# Nanobody mutations against a DUF2750 domain protein

The target is a DUF2750 domain-containing protein from Ferrimonas.

Target sequence: MINMNTVSDTVKRFVDATFEGRGFWGLTKGDEWVICDSAQFENADVLPLWSSESAAREHCVEEWEEYEVAMIPLEDFFEIWLNELNQDGVLIGCDWQLSLDGEEIDAMELAKLYQA

Starting nanobody, numbered sequentially along the chain: QVQLQESGGGLVQAGGSLRLSCAASGGTSSLSIMAWFRQAPGKAREFAAGISGGGGRTDYEDSVKGRFTISRDNAKNTMYLQMNSLKPEDTAVYYCAALALFSGDREYSLHLKRYWGKGTQVTVSS

This is the structural model for those sequences.
Amino acid sequence: MINMNTVSDTVKRFVDATFEGRGFWGLTKGDEWVICDSAQFENADVLPLWSSESAAREHCVEEWEEYEVAMIPLEDFFEIWLNELNQDGVLIGCDWQLSLDGEEIDAMELAKLYQA
Amino acid sequence: QVQLQESGGGLVQAGGSLRLSCAASGGTSSLSIMAWFRQAPGKAREFAAGISGGGGRTDYEDSVKGRFTISRDNAKNTMYLQMNSLKPEDTAVYYCAALALFSGDREYSLHLKRYWGKGTQVTVSS
């Protein structure tokens, strides 16, 4: 059981917004998704995701101009992505800013926050 | 392999100024976002300021807005942090960080690698 009182406001807002919007937005080029080294943990990878298309698209400028945003529907995240992310130990970055740094959460721990 | 070297740290009185530099070398054509993080005694390392690869976008932690200015000179592969109106709570080791994009180890992923400098001490006396 997750103690909701220890989850940051950023993660709570991310969960609410992605539930309402029925998905997550990530950065892509072709069929490839951007992942990033964790700023917090050695040898950990992070899949940065945004709760809105516009938030993700703000990163597609300058050297990222040729990149696109893509949506992972909420159902696809739980049915397809979660198993692979958990198997690979990939964390989720929640609504990261310019630095591509911010809240990182285990994919299975994030998934628990969607359960009523 | 990107290598980052900070310089410009030191001891300064409250209200004073310092300018930090971070020179990047090795594989710098893949550089994207650069940033300064800082670690105060007994605390976790925290984001302070960031700048986009082209330099057109910047971001600052709230406690340094208006006092710190991040910039970069891509011809020299060097990033700067101008720190004005320094306060004792700005005392920290300041780390340069850089992101570089490579094809990832996974078949269909792109990997943004994060590189760190060794840090430079900034001490602000009251």
């Amino acid at each position: 059981m997750i103690n909701m009182n220890t989850v940051s406001d950023t993660v709570k807002r991310f969960v609410d917004a992605t539930f309402e919007g029925r998905g997550f937005w990530g950065l892509t080029k072709g069929d490839e998704w951007v992942i990033c080294d964790s700023a917090q943990f050695e040898n950990a990878d992070v899949l940065p995701l945004w709760s809105s298309e516009s938030a993700a698209r703000e990163h597609c400028v300058e050297e990222w101009e040729e990149y696109e945003v893509a949506m992972i529907p909420l159902e696809d995240f739980f049915e397809i992505w979660l198993n692979e992310l958990n198997q690979d130990g990939v964390l989720i970055g929640c609504d990261w800013q310019l630095s591509l740094d911010g809240e990182e959460i285990d994919a299975m721990e994030l998934a628990k926050l969607y359960q009523a | 392999q990107v290598q980052l070297q900070e310089s410009g740290g030191g001891l300064v009185q409250a209200g004073g100024s310092l300018r930090l530099s971070c020179a990047a070398s090795g594989g710098t054509s893949s550089l994207s976002i650069m940033a300064w993080f800082r670690q105060a005694p007994g605390k976790a390392r925290e984001f302070a300021a960031g700048i986009s690869g082209g330099g057109g976008r910047t971001d600052y932690e709230d406690s340094v807005k208006g006092r710190f200015t991040i910039s970069r000179d891509n011809a020299k592969n060097t990033m700067y942090l101008q720190m004005n109106s320094l306060k004792p709570e700005d005392t920290a080791v300041y780390y340069c960080a850089a992101l570089a994009l490579f094809s990832g180890d996974r078949e269909y992923s792109l990997h943004l690698k994060r590189y760190w400098g060794k840090g430079t001490q900034v001490t602000v006396s009251s």

All structures and changes in binding described here are computational predictions, and none has been checked by experiment.

## Design 1: Leu99Phe

Leu99Phe, in the binder's CDR3, is predicted to weaken binding. The mutation exchanges a branched aliphatic side chain for a larger aromatic one. Neither version settles into a reliable position on the target, so there are no trustworthy contacts to explain the difference. The starting nanobody remains the parent sequence.

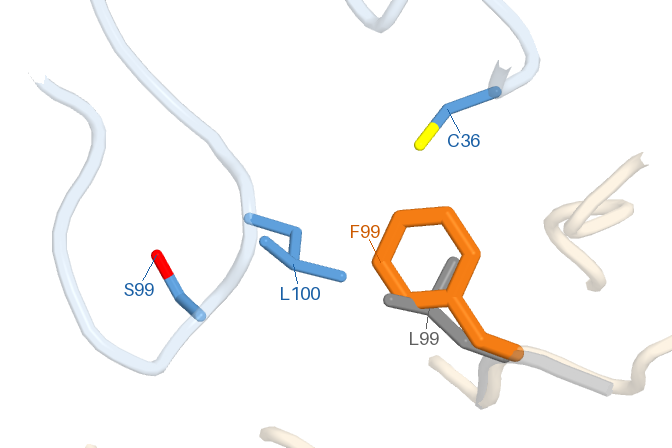
Leu99Phe near target Cys36, Ser99 and Leu100, with the old side chain gray, the new one orange and target residues blue. In every panel, a dashed line is a polar contact in that particular model; some don't hold up in repeat predictions, and the text doesn't count them.

## Design 2: Ser109Val

With Ser109Val, also in CDR3, predicted affinity rises. The previously uncertain complex now has a defined arrangement, with the valine resting against Ile35 on a target strand. Valine is hydrophobic and β-branched, so it plausibly both covers the isoleucine better than serine does and encourages this stretch of CDR3 to lie extended along the strand. This design becomes the parent sequence.

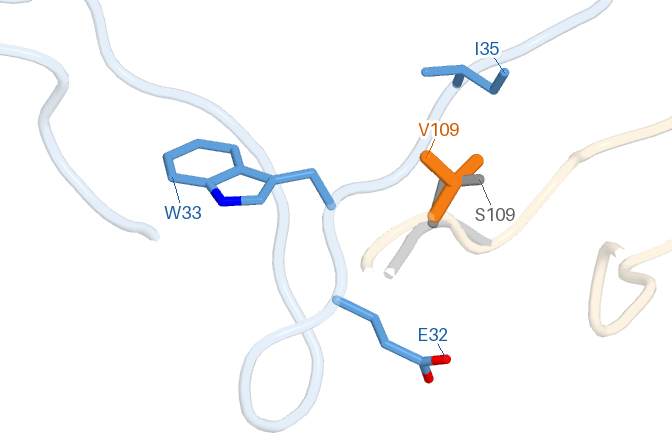
Ser109Val with target Glu32, Trp33 and Ile35.

## Design 3: Tyr108Asn

The CDR3 mutation Tyr108Asn is predicted to be tolerated, with no real gain or loss. The tyrosine packs against target Asp31, and its main chain hydrogen-bonds to that of target Trp33. Asparagine gives up the packing but keeps the hydrogen bond, which suggests that the backbone matters more here than the ring. The parent sequence keeps its tyrosine.

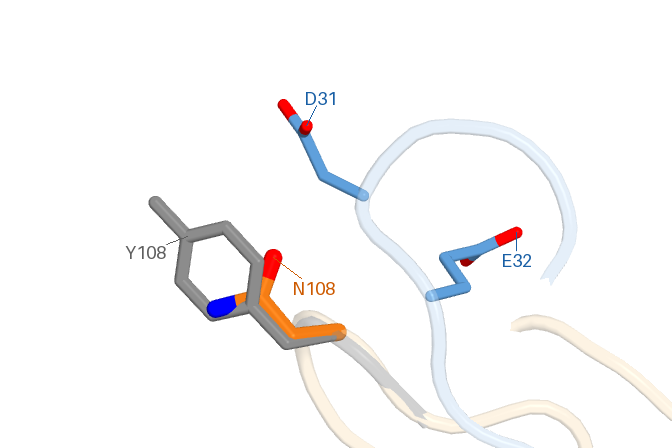
Tyr108Asn beside target Asp31 and Glu32.

## Design 4: His111Leu

His111Leu in CDR3 leaves predicted affinity about where it was. Histidine lies against target Ile35 and Cys36 and hydrogen-bonds to target Asp37 and Asp45. Leucine preserves the packing but cannot make those polar interactions. Elsewhere, binder Arg57 gains contact with target Val61, while binder Leu110 and Arg114 lose their packing on target Val34 and Asp37, respectively. A good nonpolar fit seems able to make up for the missing hydrogen bonds, but it offers no advantage and is not kept.

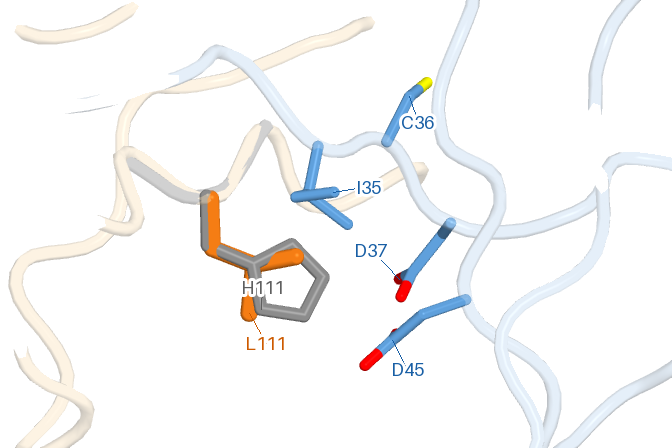
His111Leu among target Ile35, Cys36, Asp37 and Asp45.

## Design 5: Leu110Met

The calculation disfavors Leu110Met. This CDR3 leucine pairs through its backbone with target Trp33 and Ile35, while packing against target Lys29, Glu32, Val34 and Tyr67. Methionine maintains the pairing and still reaches Glu32 and Val34, but loses Lys29 and Tyr67. The branched end of leucine probably fills this patch better than a slender, flexible chain, and the parent sequence is unchanged.

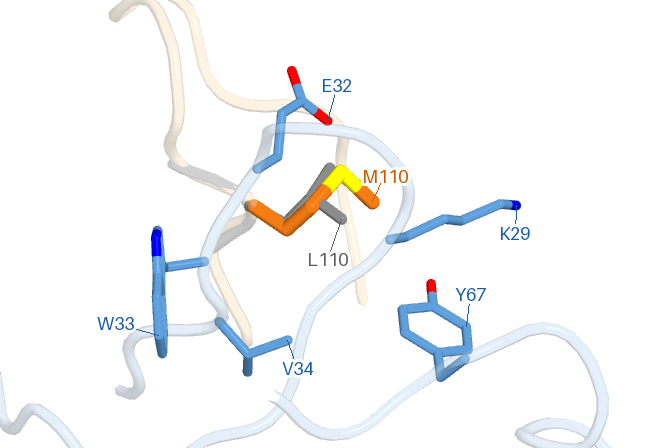
Leu110Met with target Lys29, Glu32, Trp33, Val34 and Tyr67.

## Design 6: Gly53Val

Predicted affinity falls with Gly53Val, in CDR2. The glycine backbone hydrogen-bonds to Glu63 in a target loop, whereas valine loses that bond and only grazes the glutamate. Binder Ser32 also gives up its hydrogen bond and packing with Glu63, and packs against target Trp64 instead. Adding a side chain appears to disturb the way the binder's loops meet Glu63, so the glycine stays.

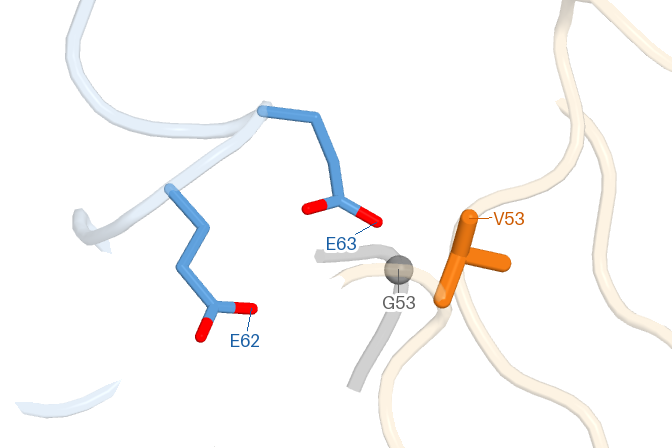
Gly53Val next to target Glu62 and Glu63.

## Design 7: Gly50Asp

Gly50Asp, at the base of CDR2, is predicted to be severely damaging. The glycine makes only glancing contact with target Leu98, and with aspartate the complex can no longer be modelled reliably. A likely reason is that the mutation forces a carboxylate into a tight space beside a hydrophobic residue, on a target already rich in acidic groups. It is discarded.

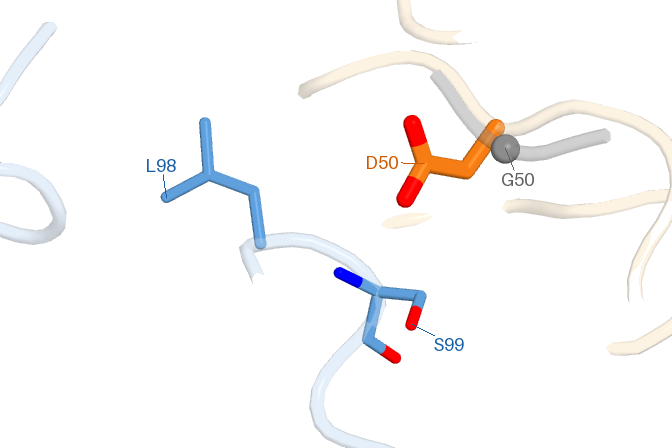
Gly50Asp near target Leu98 and Ser99.

## Design 8: Ser52Tyr

Ser52Tyr, in CDR2, is predicted to strengthen binding greatly. Serine offers a hydrogen bond to target Glu62. Tyrosine instead reaches far enough to hydrogen-bond to His59 on a target helix, and packs against target Val61, Glu62, Glu63, Trp64 and Ser99. It seems to fill a recess that serine leaves mostly empty, with the ring supplying surface and the hydroxyl finding a polar partner.

The surroundings adjust too. Binder Phe47 gains packing on target Leu98 and Asp101, and binder Arg57 leaves Leu98 and forms a backbone hydrogen bond to target Glu62. Binder Gly54 loses its bond to target Glu63, and binder Leu110 its packing on target Val34. Tyr52 joins Val109 in the parent sequence.

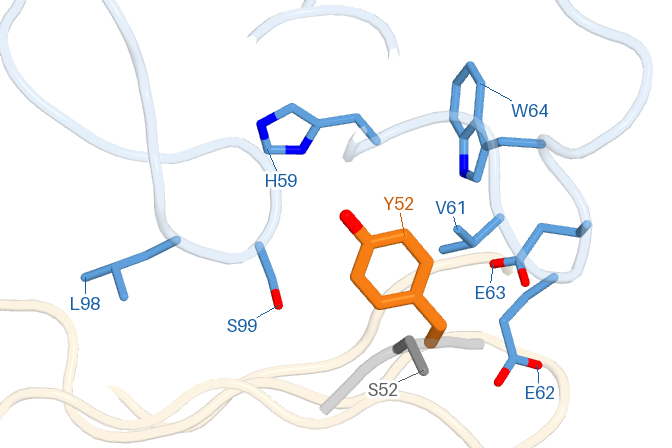
Ser52Tyr surrounded by target His59, Val61, Glu62, Glu63, Trp64, Leu98 and Ser99.

## Design 9: Ile33Arg

Ile33Arg in CDR1 sends predicted affinity sharply down. Isoleucine packs against target Ser99 and Leu100. Arginine hydrogen-bonds to target His59 and the backbone of target Leu98, and packs on Leu98 and Leu100. Although some neighbors also gain contacts, binder Ser32, Phe37 and Phe47 lose their packing on target Glu63, Ala39 and Leu98, respectively. Accommodating a long, charged side chain at this partly hydrophobic site probably costs more than the new bonds repay, and Ile33 is retained.

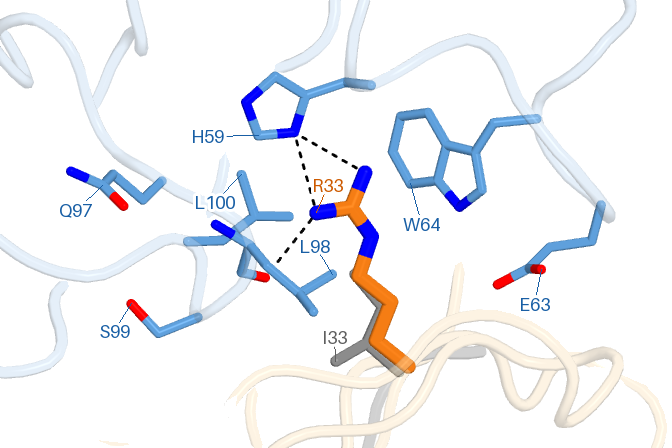
Ile33Arg with target His59, Glu63, Trp64 and the stretch from Gln97 to Leu100.

## Design 10: Arg114Phe

Arg114Phe, near the end of CDR3, is strongly disfavored by the calculation. The arginine hydrogen-bonds to the backbones of target Asp37 and Leu100, bonds to Asp37 through its own main chain, and packs against Asp37 and target Ala39. It thus appears to tie together separate stretches of the target. A phenyl ring cannot donate hydrogen bonds, and the mutant has no dependable placement. The parent sequence stands.

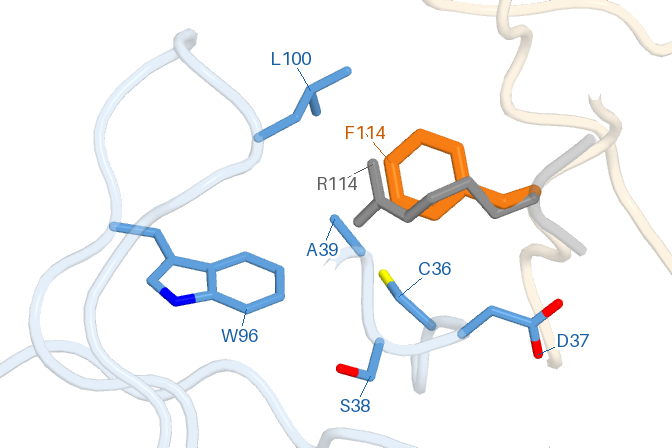
Arg114Phe with target Cys36, Asp37, Ser38, Ala39, Trp96 and Leu100.

## Design 11: Gly53Arg

Gly53Arg in CDR2 is predicted to weaken binding substantially. The local contacts do not explain this, since arginine keeps the backbone hydrogen bond to target Glu63 and adds packing against it. Farther away, some contacts form, but binder Phe37 loses target Ala39 and binder Phe47 loses target Leu98 and Asp101. Taken with the valine result, this suggests that a bulky side chain here shifts how the nanobody sits. Glycine is kept.

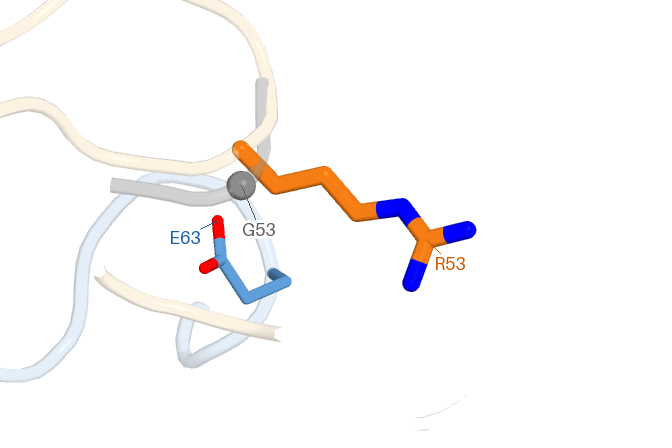
Gly53Arg beside target Glu63.

## Design 12: Val109Gln

Predicted affinity drops steeply with Val109Gln in CDR3. Valine packs on target Ile35, while the glutamine variant has no well-defined binding arrangement, much as with the original serine. That both polar residues behave this way supports the idea that a compact hydrophobic group holds this segment against the target strand. Val109 remains in the parent sequence.

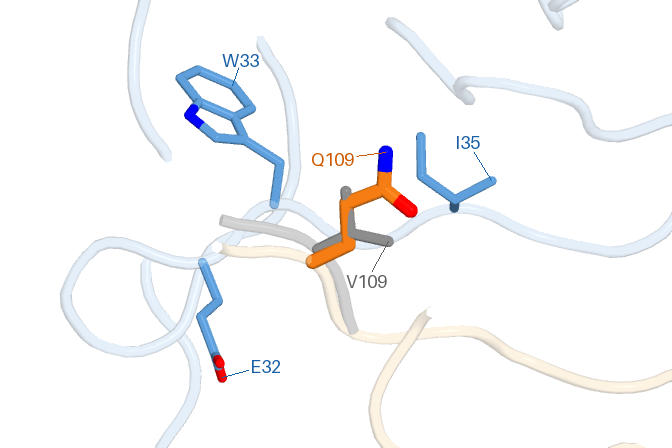
Val109Gln with target Glu32, Trp33 and Ile35.

## Design 13: Gly54Asn

The CDR2 mutation Gly54Asn is predicted to be highly damaging. Glycine hydrogen-bonds through its backbone to target Glu62, and with asparagine the model no longer places the binder with confidence. Asparagine can often replace glycine in a turn, so the difficulty may be a lack of room beside the glutamate. The mutation is not carried forward.

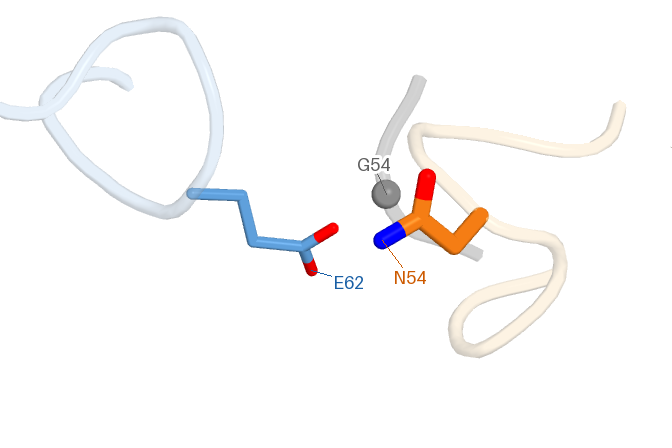
Gly54Asn next to target Glu62.

## Design 14: Gly54Ser

Gly54Ser, at the same CDR2 position, is heavily disfavored by the calculation. The glycine's backbone bond to target Glu62 again gives way to an unresolved complex. Since even a small side chain has this effect, the loop probably depends on glycine's close approach or its unusual range of backbone angles. The parent sequence keeps Gly54.

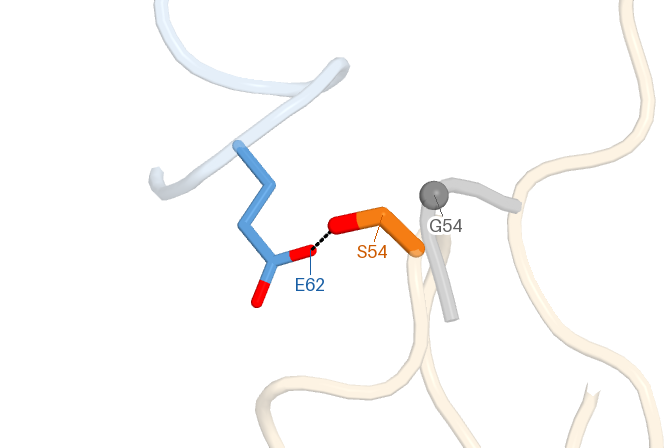
Gly54Ser next to target Glu62.

## Design 15: Lys113Arg

Lys113Arg, in CDR3, is predicted to be advantageous. Lysine and arginine both merely brush target Asp37, so the direct contacts do not account for the gain. Binder Leu110 recovers its packing on target Val34, but that also happens in the disfavored Ile33Arg and Gly53Arg designs. Arginine may subtly support the loop while preserving a positive charge near an acidic surface. The parent sequence now carries Tyr52, Val109 and Arg113.

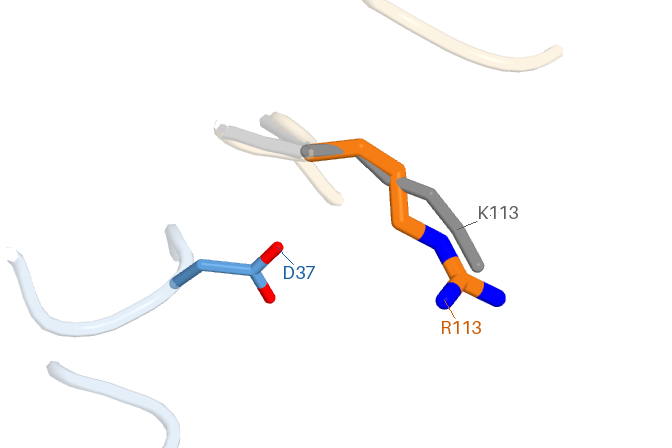
Lys113Arg near target Asp37.

## Design 16: Ile33Arg

When Ile33Arg is made in the Arg113 background, predicted affinity falls a long way. Isoleucine's packing on target Ser99 and Leu100 is replaced by hydrogen bonds to target His59 and Leu98, with packing on Leu100 preserved. Binder Tyr52 gains contact with Leu98, but binder Ser32, Phe37 and Phe47 lose the same packing as in design 9. The repetition suggests that arginine itself fits this CDR1 site poorly, and it is again set aside.

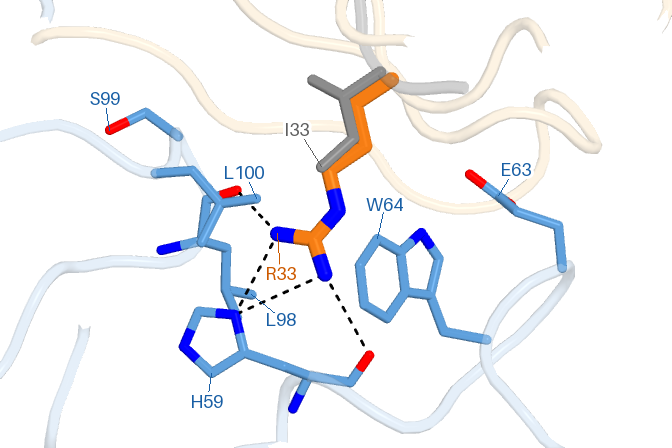
Ile33Arg with target His59, Glu63, Trp64, Leu98, Ser99 and Leu100.

## Design 17: His111Asn

His111Asn in CDR3 is predicted to weaken binding markedly. Asparagine still touches target Ile35, but loses histidine's packing on target Cys36 and its hydrogen bonds to target Asp37 and Asp45. Leucine also lacks those bonds, yet covers both Ile35 and Cys36 and is tolerated. The comparison points to packing across this strand as the main requirement, which a small polar amide meets badly. Histidine stays.

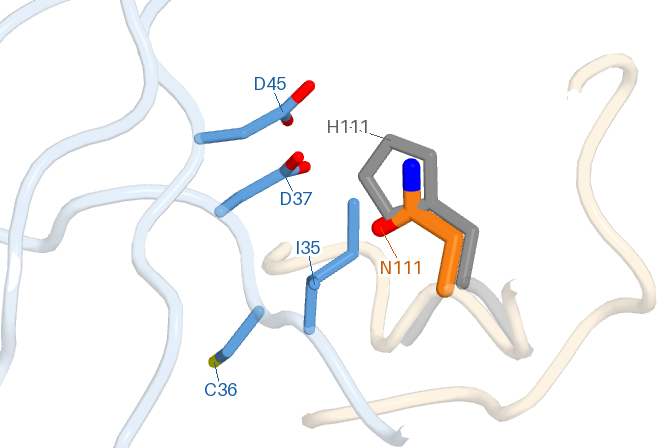
His111Asn among target Ile35, Cys36, Asp37 and Asp45.

## Design 18: Ser32Val

The calculation strongly disfavors Ser32Val in CDR1. Serine hydrogen-bonds to target Glu63 and Trp64 and sits against the glutamate, whereas the valine variant yields no credible complex. Removing the hydroxyl and adding branched bulk probably leaves these polar groups crowded and without their partner. The parent sequence is unchanged.

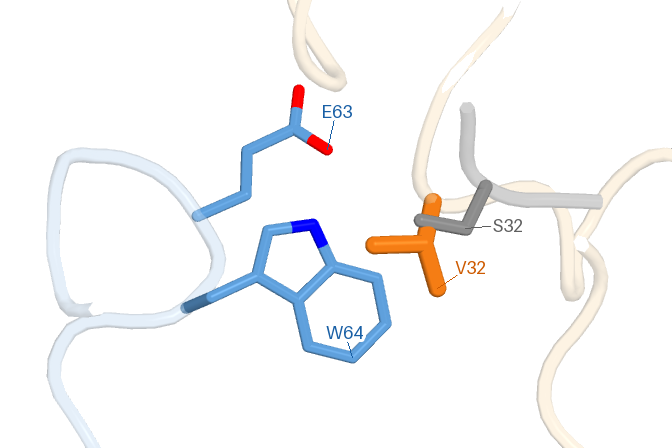
Ser32Val beside target Glu63 and Trp64.

## The best design and what the target favors

The best design combines Ser52Tyr, Ser109Val and Lys113Arg. It has a confidently modelled interface and is predicted to bind far more strongly than the starting nanobody.

Its sequence is: QVQLQESGGGLVQAGGSLRLSCAASGGTSSLSIMAWFRQAPGKAREFAAGIYGGGGRTDYEDSVKGRFTISRDNAKNTMYLQMNSLKPEDTAVYYCAALALFSGDREYVLHLRRYWGKGTQVTVSS

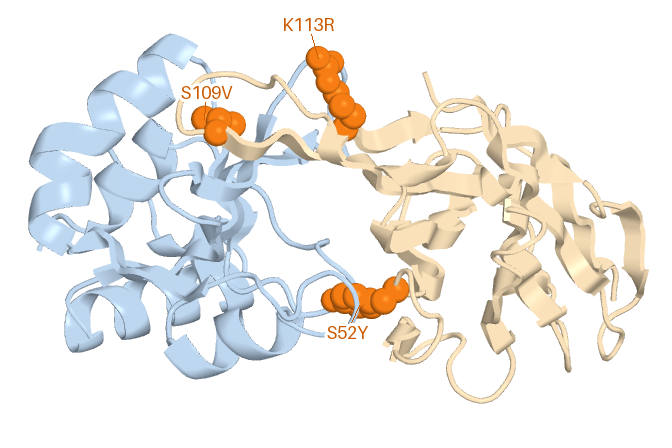
The whole final complex, with the target pale blue, the binder pale orange and the side chains that differ from the start as orange spheres.

The predictions favor a CDR3 that runs along the target from Trp33 to Asp37, paired through the backbones of binder Tyr108, Leu110 and Leu112. Along this stretch, the binder does best with a compact hydrophobic residue at 109, leucine at 110, and histidine or leucine at 111, while the ring at 108 appears dispensable. Binder Arg114 supplies hydrogen bonds to the target backbone, and arginine is preferred to lysine at 113 for reasons that remain unclear.

Around target His59 to Trp64, the calculation favors a tyrosine at binder position 52, a small hydrogen-bonding serine at 32, and glycines at 53 and 54 that bring the main chain up to the target's glutamates. Binder Ile33 and Phe47 provide hydrophobic cover for the target loop from Leu98 to Asp101.

The changes to avoid, on these predictions, are polar replacements at binder positions 109 and 111, charged ones at 33 and 50, side chains in place of the glycines at 53 and 54, and hydrophobic substitutes for Ser32 or Arg114. Although the target is acidic, added arginines at 33 and 53 are disfavored even when they make new contacts, so fit appears to matter more than extra positive charge.